# Nanobody variants against UPF0248 protein Metus_1115

The target was UPF0248 protein Metus_1115 from Candidatus Verstraetearchaeota.

Target sequence: MTTIREMLNKIKWSGEGGLGGYGIVIIHRGAPGNRRVIRGEDVKDIAPRALICSEGGEEVVIPYHRVVALIRDGRVIWDRRIKE

Starting nanobody (VHH), numbered sequentially along the chain: QVQLQESGGGLVQAGGSLRLSCTTSGFTLFIVTGSWFRQAPGEEREFVGAIRVANGRTDYADSVKGRFTISRDNAKNTFYLQMNSLKTEDTAVYYCAATWLWDGPTDRPELMNYWGQGTQVTVSS

Every structure and effect on binding described here was predicted computationally, and none was measured.

## Round 1: W102->L

The W102->L variant was predicted to bind far less tightly than the starting design, which remained the reference (the best design so far). In CDR3, the binder's W102 had rested against target residues V25, A69, I71 and V76, a hydrophobic patch on the strands. With leucine there, the nanobody could not be placed reliably. Leucine is also hydrophobic, but it was probably too small to cover the surface spanned by the indole ring.

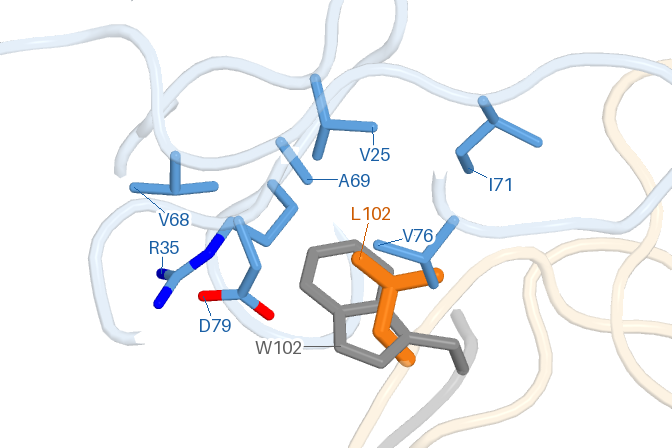
W102->L with the old side chain in gray, the new one in orange and target residues in blue, including V25, A69, I71 and V76. Dashes in these pictures mark polar contacts in a single prediction; the text counts only contacts that most of the models share.

## Round 2: L101->R

The computed outcome of L101->R for target engagement was a large loss, and the substitution was dropped. This CDR3 leucine had lain against the target's loop residues P32 and G33 and its strand residue R35. The variant had no dependable binding geometry. A likely reason was that arginine replaced a compact nonpolar contact with a long, positively charged side chain beside the target's own R35.

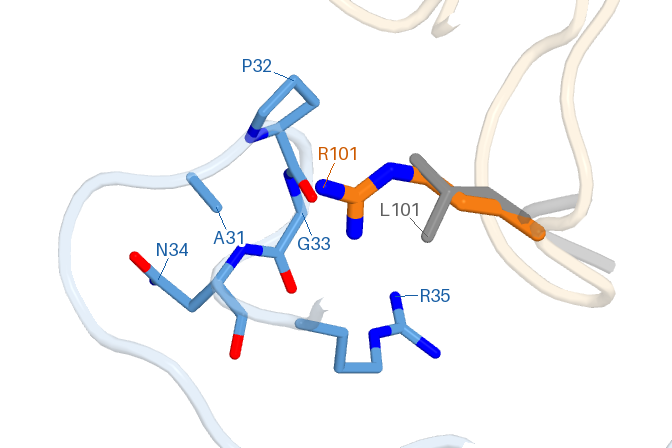
L101->R laid onto the reference pose, with target residues including P32, G33 and R35.

## Round 3: V32->A

Predicted binding after V32->A was sharply reduced, so the reference stood. The binder's V32, in CDR1, had leaned on target I71, and the alanine variant gave no convincing complex. Alanine lacks valine's branching methyl groups, so it may have fallen short of the isoleucine and left a gap in the hydrophobic packing.

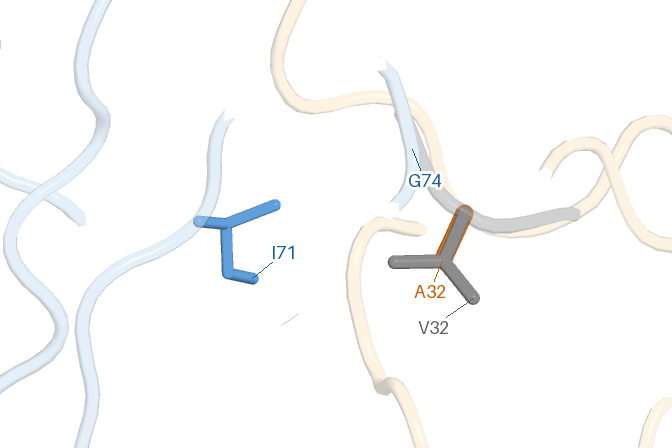
V32->A laid onto the reference pose, with target I71 and G74.

## Round 4: E110->D

Against this target, E110->D made for an essentially unchanged binder in the prediction and was not carried forward. The CDR3 glutamate had only grazed target P32, and aspartate did the same. Shortening the side chain while keeping its charge apparently mattered little at the rim of the interface.

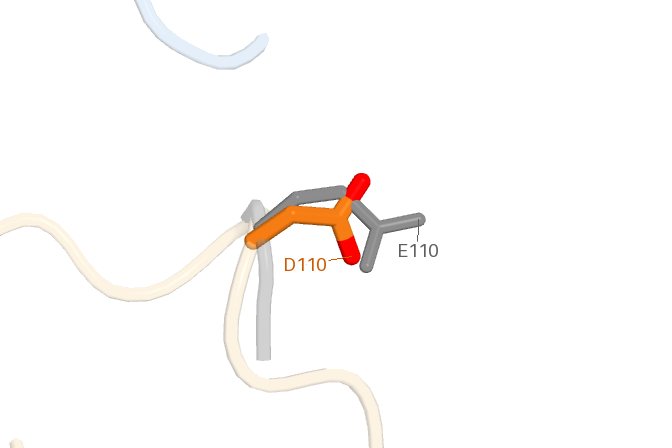
E110->D, with no target residue close enough to be drawn.

## Round 5: L111->A

The binder with L111->A was expected to bind about as avidly as the reference, which was retained. L111 in CDR3 had brushed target P32 and G33, whereas alanine made no lasting contact. The binder's L101 also lost its packing against target R35. Neither that contact nor the light touch of L111 appeared essential.

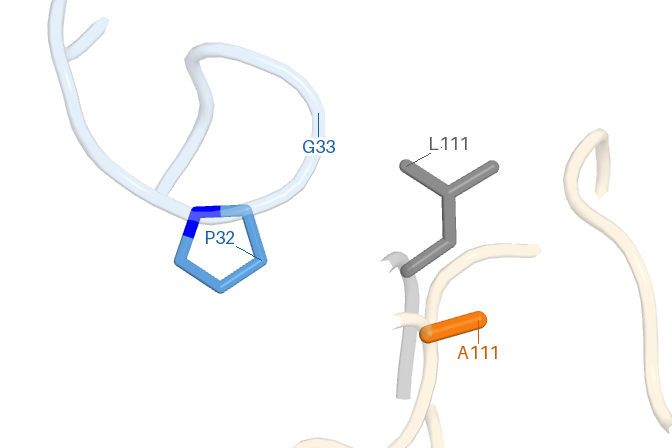
L111->A with target P32 and G33.

## Round 6: E110->W

Following E110->W, the target was predicted to be bound far worse than by the reference, so glutamate stayed. The binder's E110 had made only a glancing contact with target P32, yet the tryptophan variant could not be positioned with confidence. The contacts did not explain so large an effect. Since aspartate had been tolerated, the added bulk or lost charge may have disturbed the shape of CDR3.

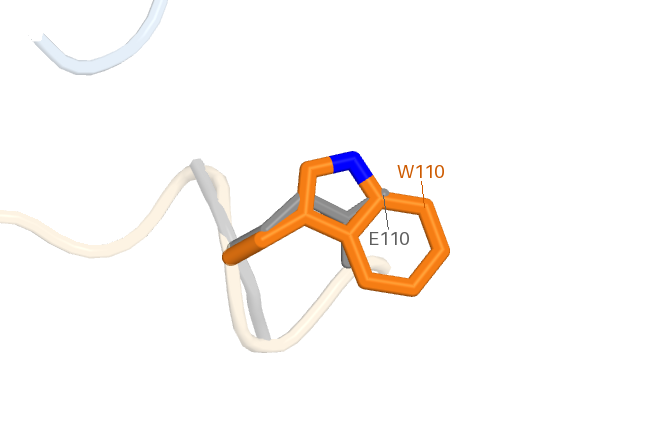
E110->W laid onto the reference pose, with no target residue close enough to be drawn.

## Round 7: V32->M

The V32->M variant was modelled as binding much less tightly than the reference and was set aside. The binder's valine had sat against target I71, while methionine left the arrangement of the complex uncertain. Together with the alanine result, this suggested a closely fitted site, where a short, branched side chain served better than either a smaller or a longer, more flexible one.

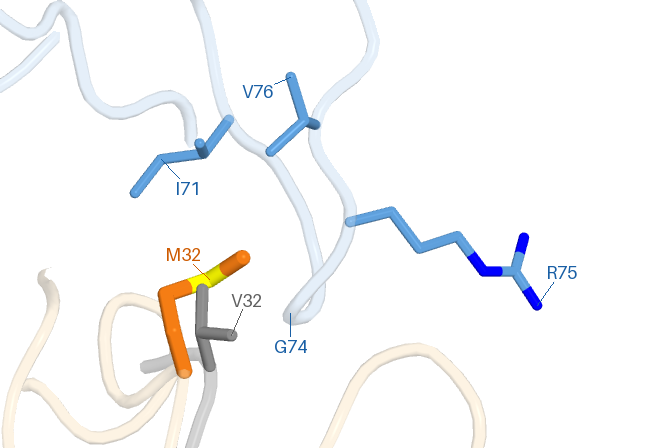
V32->M with target I71, G74, R75 and V76.

## Round 8: F30->D

For engagement of the target, F30->D brought a large predicted loss and was not kept. F30 in CDR1 had covered target G23, V37 and I71, and no trustworthy pose emerged with aspartate. Those strand residues form a largely nonpolar surface, which would probably offer a carboxylate little in return for shedding its water.

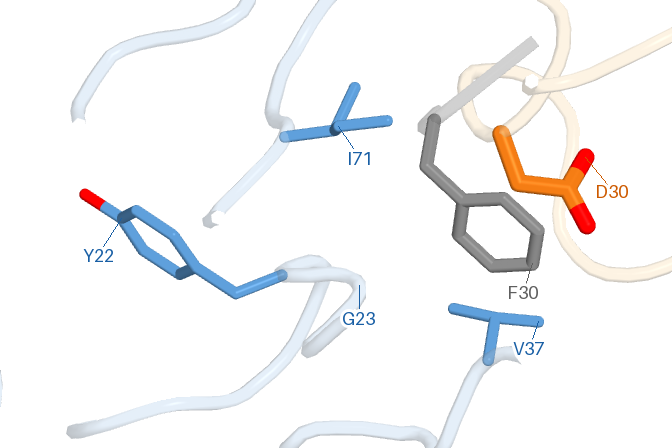
F30->D laid onto the reference pose, with target Y22, G23, V37 and I71.

## Round 9: L29->V

Binding after L29->V was computed to be weaker, leaving the reference as it was. Like leucine, valine at this CDR1 position touched target G21 and formed backbone-to-backbone hydrogen bonds with target D73 and G74. The losses lay elsewhere, as the binder's V53 came away from target G74 and its W102 from target I71. Valine branches right next to the backbone, which may have nudged the loop and altered how the neighbouring loops sat.

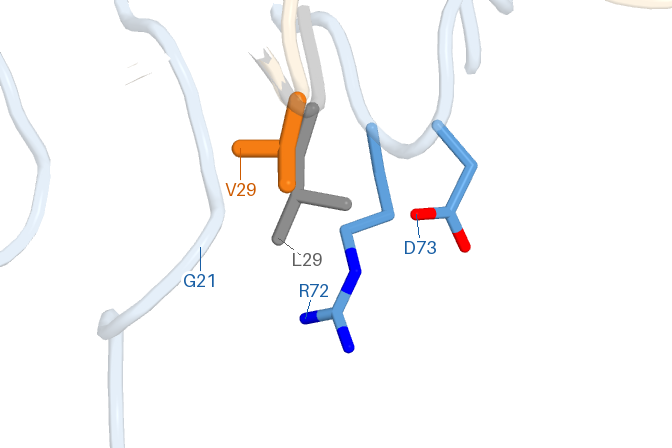
L29->V with target G21, R72 and D73.

## Round 10: Y114->A

Y114->A made for a worse predicted binder, and tyrosine was retained. This CDR3 residue had only skimmed target V37, and alanine had no persistent contact with the target. The binder's W102 gained a hydrogen bond to target D79, evidently without making up the difference. The contacts offered little explanation, though the tyrosine ring might have helped to support CDR3.

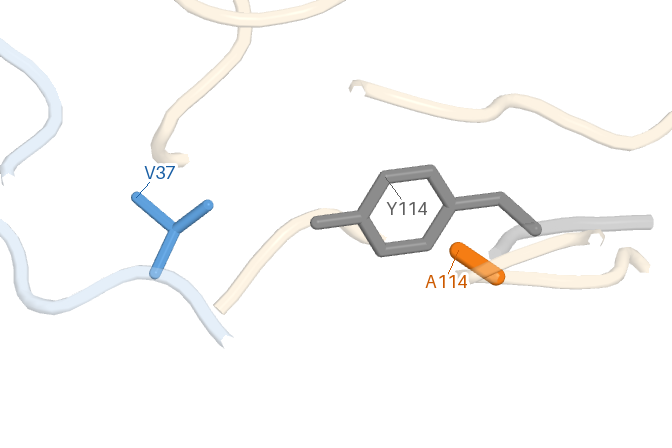
Y114->A with target V37.

## Round 11: L101->W

With L101->W, the nanobody was expected to bind far less avidly than the reference, so leucine stayed. Leucine had fitted against target P32, G33 and R35, but tryptophan yielded no well-defined complex. Both a charged and an aromatic replacement had now fared badly. Each was larger than leucine, which pointed to limited room beside this target loop.

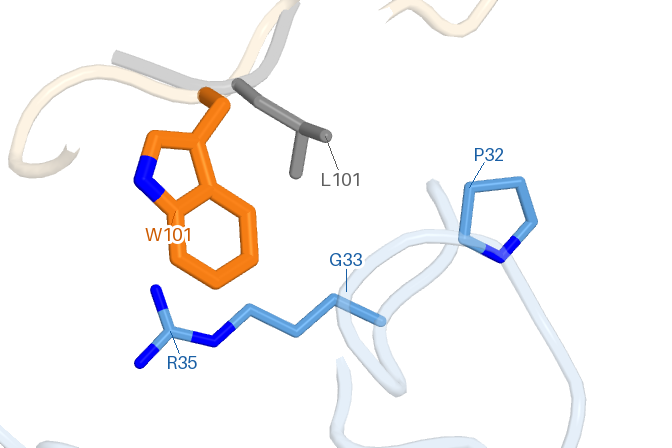
L101->W with target P32, G33 and R35.

## Round 12: F30->G

Following F30->G, the target was predicted to be bound less well than by the reference, and the substitution was discarded. Where the binder's phenylalanine had covered target G23, V37 and I71, glycine kept only a faint contact with I71. The binder's F27 picked up contacts with target Y22 and G23. That neighbouring ring may have partly filled the vacancy, which would fit a milder loss than with aspartate.

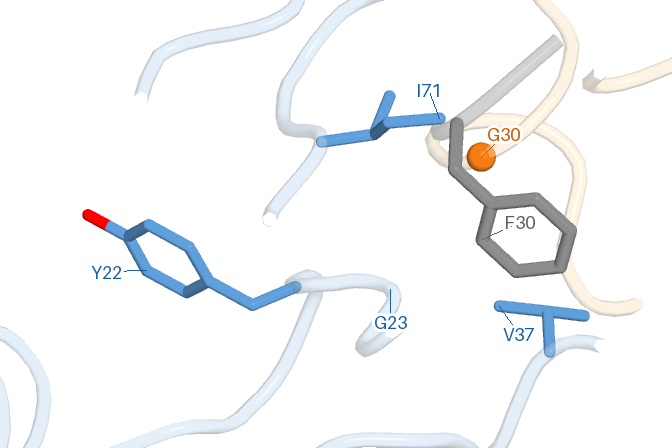
F30->G with target Y22, G23, V37 and I71.

## Round 13: V53->T

Modelled binding after V53->T fell steeply, and the reference was unchanged. V53 in CDR2 had nestled against the target's loop residue G74, whereas the threonine variant had no reliable placement. Threonine has nearly the shape of valine, with a hydroxyl in place of a methyl group. The likeliest reading was that a polar group was poorly tolerated in this close contact.

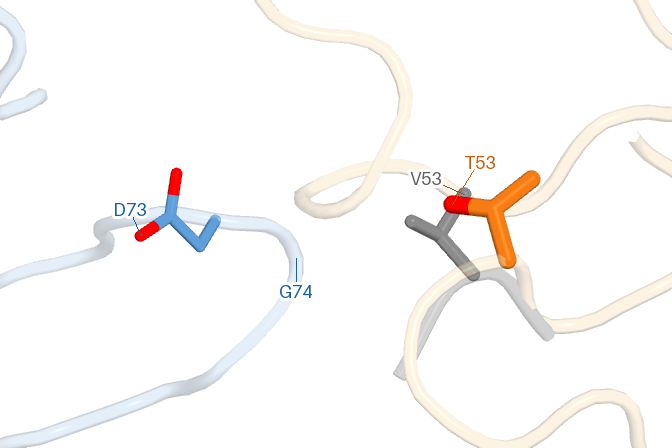
V53->T laid onto the reference pose, with target D73 and G74.

## Round 14: W102->T

The W102->T variant was predicted to hold the target far less tightly than the reference and was dropped. The binder's tryptophan had spanned target V25, A69, I71 and V76, and threonine gave no credible binding mode. Being small and partly polar, it was probably a poor match for that patch. The leucine and threonine results together suggested a need for a broad, flat hydrophobic surface here.

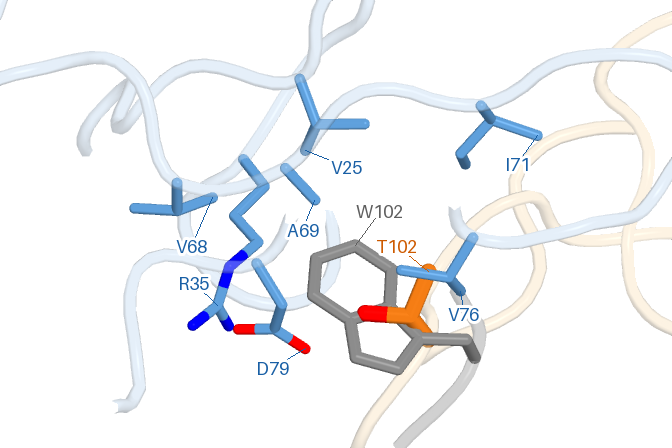
W102->T with target residues including V25, A69, I71 and V76.

## Round 15: F27->D

The predicted outcome of F27->D for target engagement was an improvement, and this variant became the reference. In CDR1, F27 had lain against the charged target residues R39 and E41. Aspartate stayed in contact with R39 and added a salt bridge to it, while the binder's F30 gained a contact with target Y22. The new carboxylate also sat near the like charge of target E41, but pairing with the arginine presumably outweighed that repulsion.

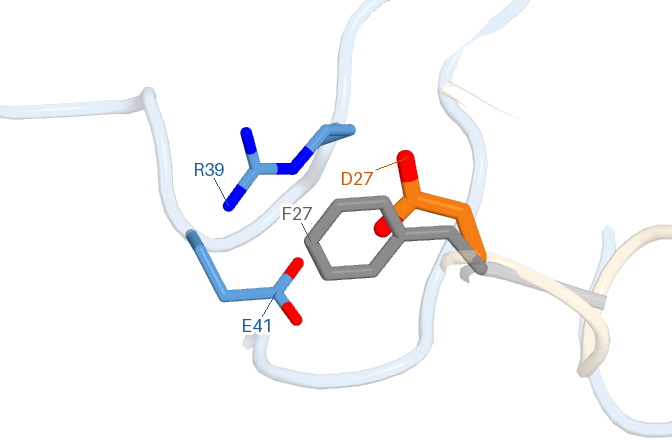
F27->D with target R39 and E41.

## Round 16: W100->F

W100->F made for a better binder in the prediction and joined D27 in the new reference. In CDR3, phenylalanine met the same target residues as tryptophan had: V25, R35, R36 and V37. Elsewhere, the binder's L29 gained packing against target D73, while its F30 and W102 both lost contact with target I71. These mixed changes did not clearly explain the gain, although the smaller ring may have sat more comfortably against the strands.

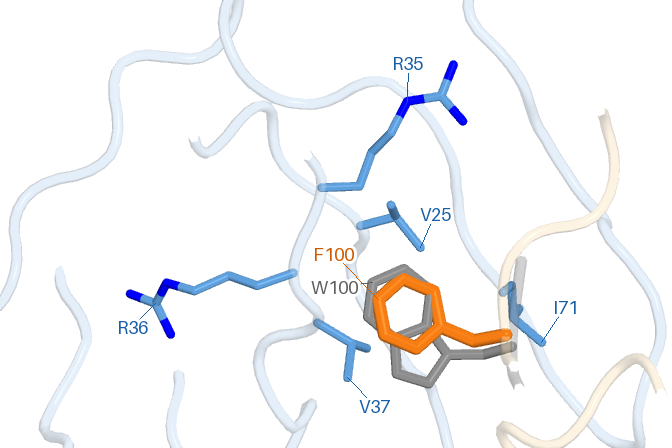
W100->F with target V25, R35, R36, V37 and I71.

## Round 17: F30->S

The binder with F30->S was expected to bind much less avidly than the updated reference, so phenylalanine stayed. By this point the ring lay across target Y22, G23, V37 and R39. Serine made only marginal contact with target G23, V37 and I71, and the binder's L101 lost its packing against target P32. As with aspartate and glycine, a small residue seemed unable to replace the ring's broad coverage.

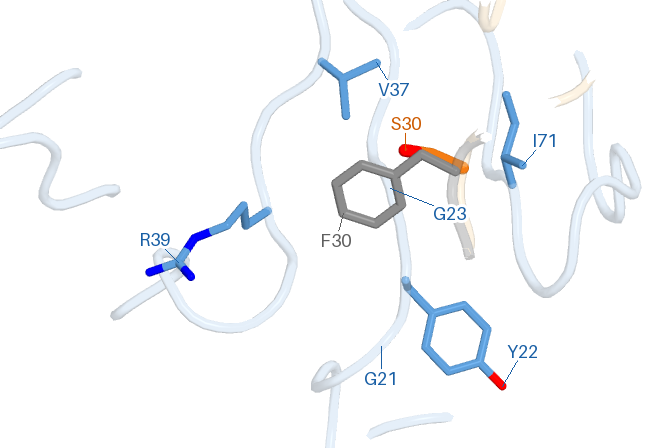
F30->S with target residues including Y22, G23, V37, R39 and I71.

## Round 18: L29->S

Following L29->S, the target was predicted to be bound better than by the reference, and serine was carried forward. The binder's leucine had rested against target G21, R72 and D73. Serine traded that packing for a hydrogen bond to the backbone of G21 and kept the backbone-to-backbone bonds with target D73 and G74. A small polar residue plausibly suited these loops better than leucine or the branched valine, although valine had been tried in an earlier background.

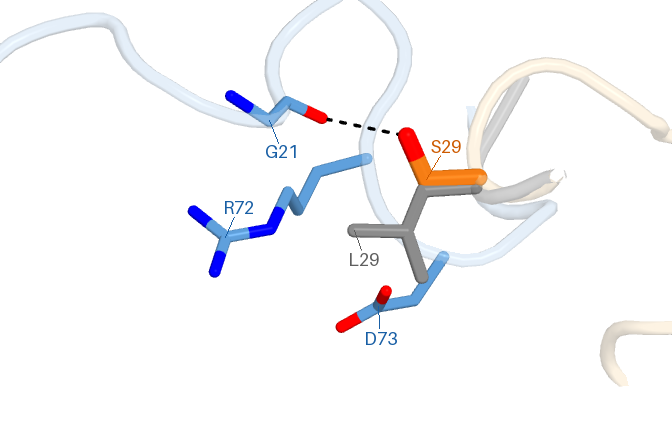
L29->S with target G21, R72 and D73.

## The best design

The best design combined F27->D, L29->S and W100->F. It was predicted to bind far better than the starting nanobody, and its interface was modelled with confidence.

Final sequence: QVQLQESGGGLVQAGGSLRLSCTTSGDTSFIVTGSWFRQAPGEEREFVGAIRVANGRTDYADSVKGRFTISRDNAKNTFYLQMNSLKTEDTAVYYCAATFLWDGPTDRPELMNYWGQGTQVTVSS

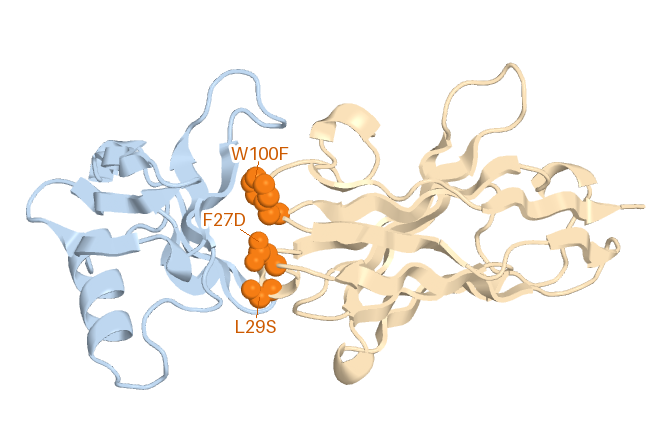
The whole final complex, with the target in pale blue, the binder in pale orange and the side chains that differ from the start as orange spheres.

## What this target wants from a binder

The predictions favored aromatic side chains over the target's strands. The binder's W102 covered target V25, A69 and V76, and its F30 covered target Y22, G23, V37 and R39. Every smaller replacement at either position lowered predicted binding. At binder position 100, facing target V25 and R35 to V37, phenylalanine was preferred to tryptophan.

Around these rings, the predictions favored closely fitting aliphatic residues: binder V32 on target I71, binder V53 on target G74, and binder L101 on target P32, G33 and R35. Polar residues did well where they had a partner, as with aspartate at binder position 27 beside target R39 and serine at 29 beside the backbone of target G21. In the final model, the binder's W102 also hydrogen-bonded to target D79, its D103 formed salt bridges with target R35 and R81, and its A54 touched target R75, though no round isolated those contributions.

On the same computed evidence, the binder changes to avoid were shrinking F30 or W102, enlarging L101, resizing V32, making V53 polar, putting valine at 29 and removing the ring of Y114. The rim was more forgiving, accepting aspartate at 110 and alanine at 111, but even there the predictions strongly disfavored tryptophan at 110.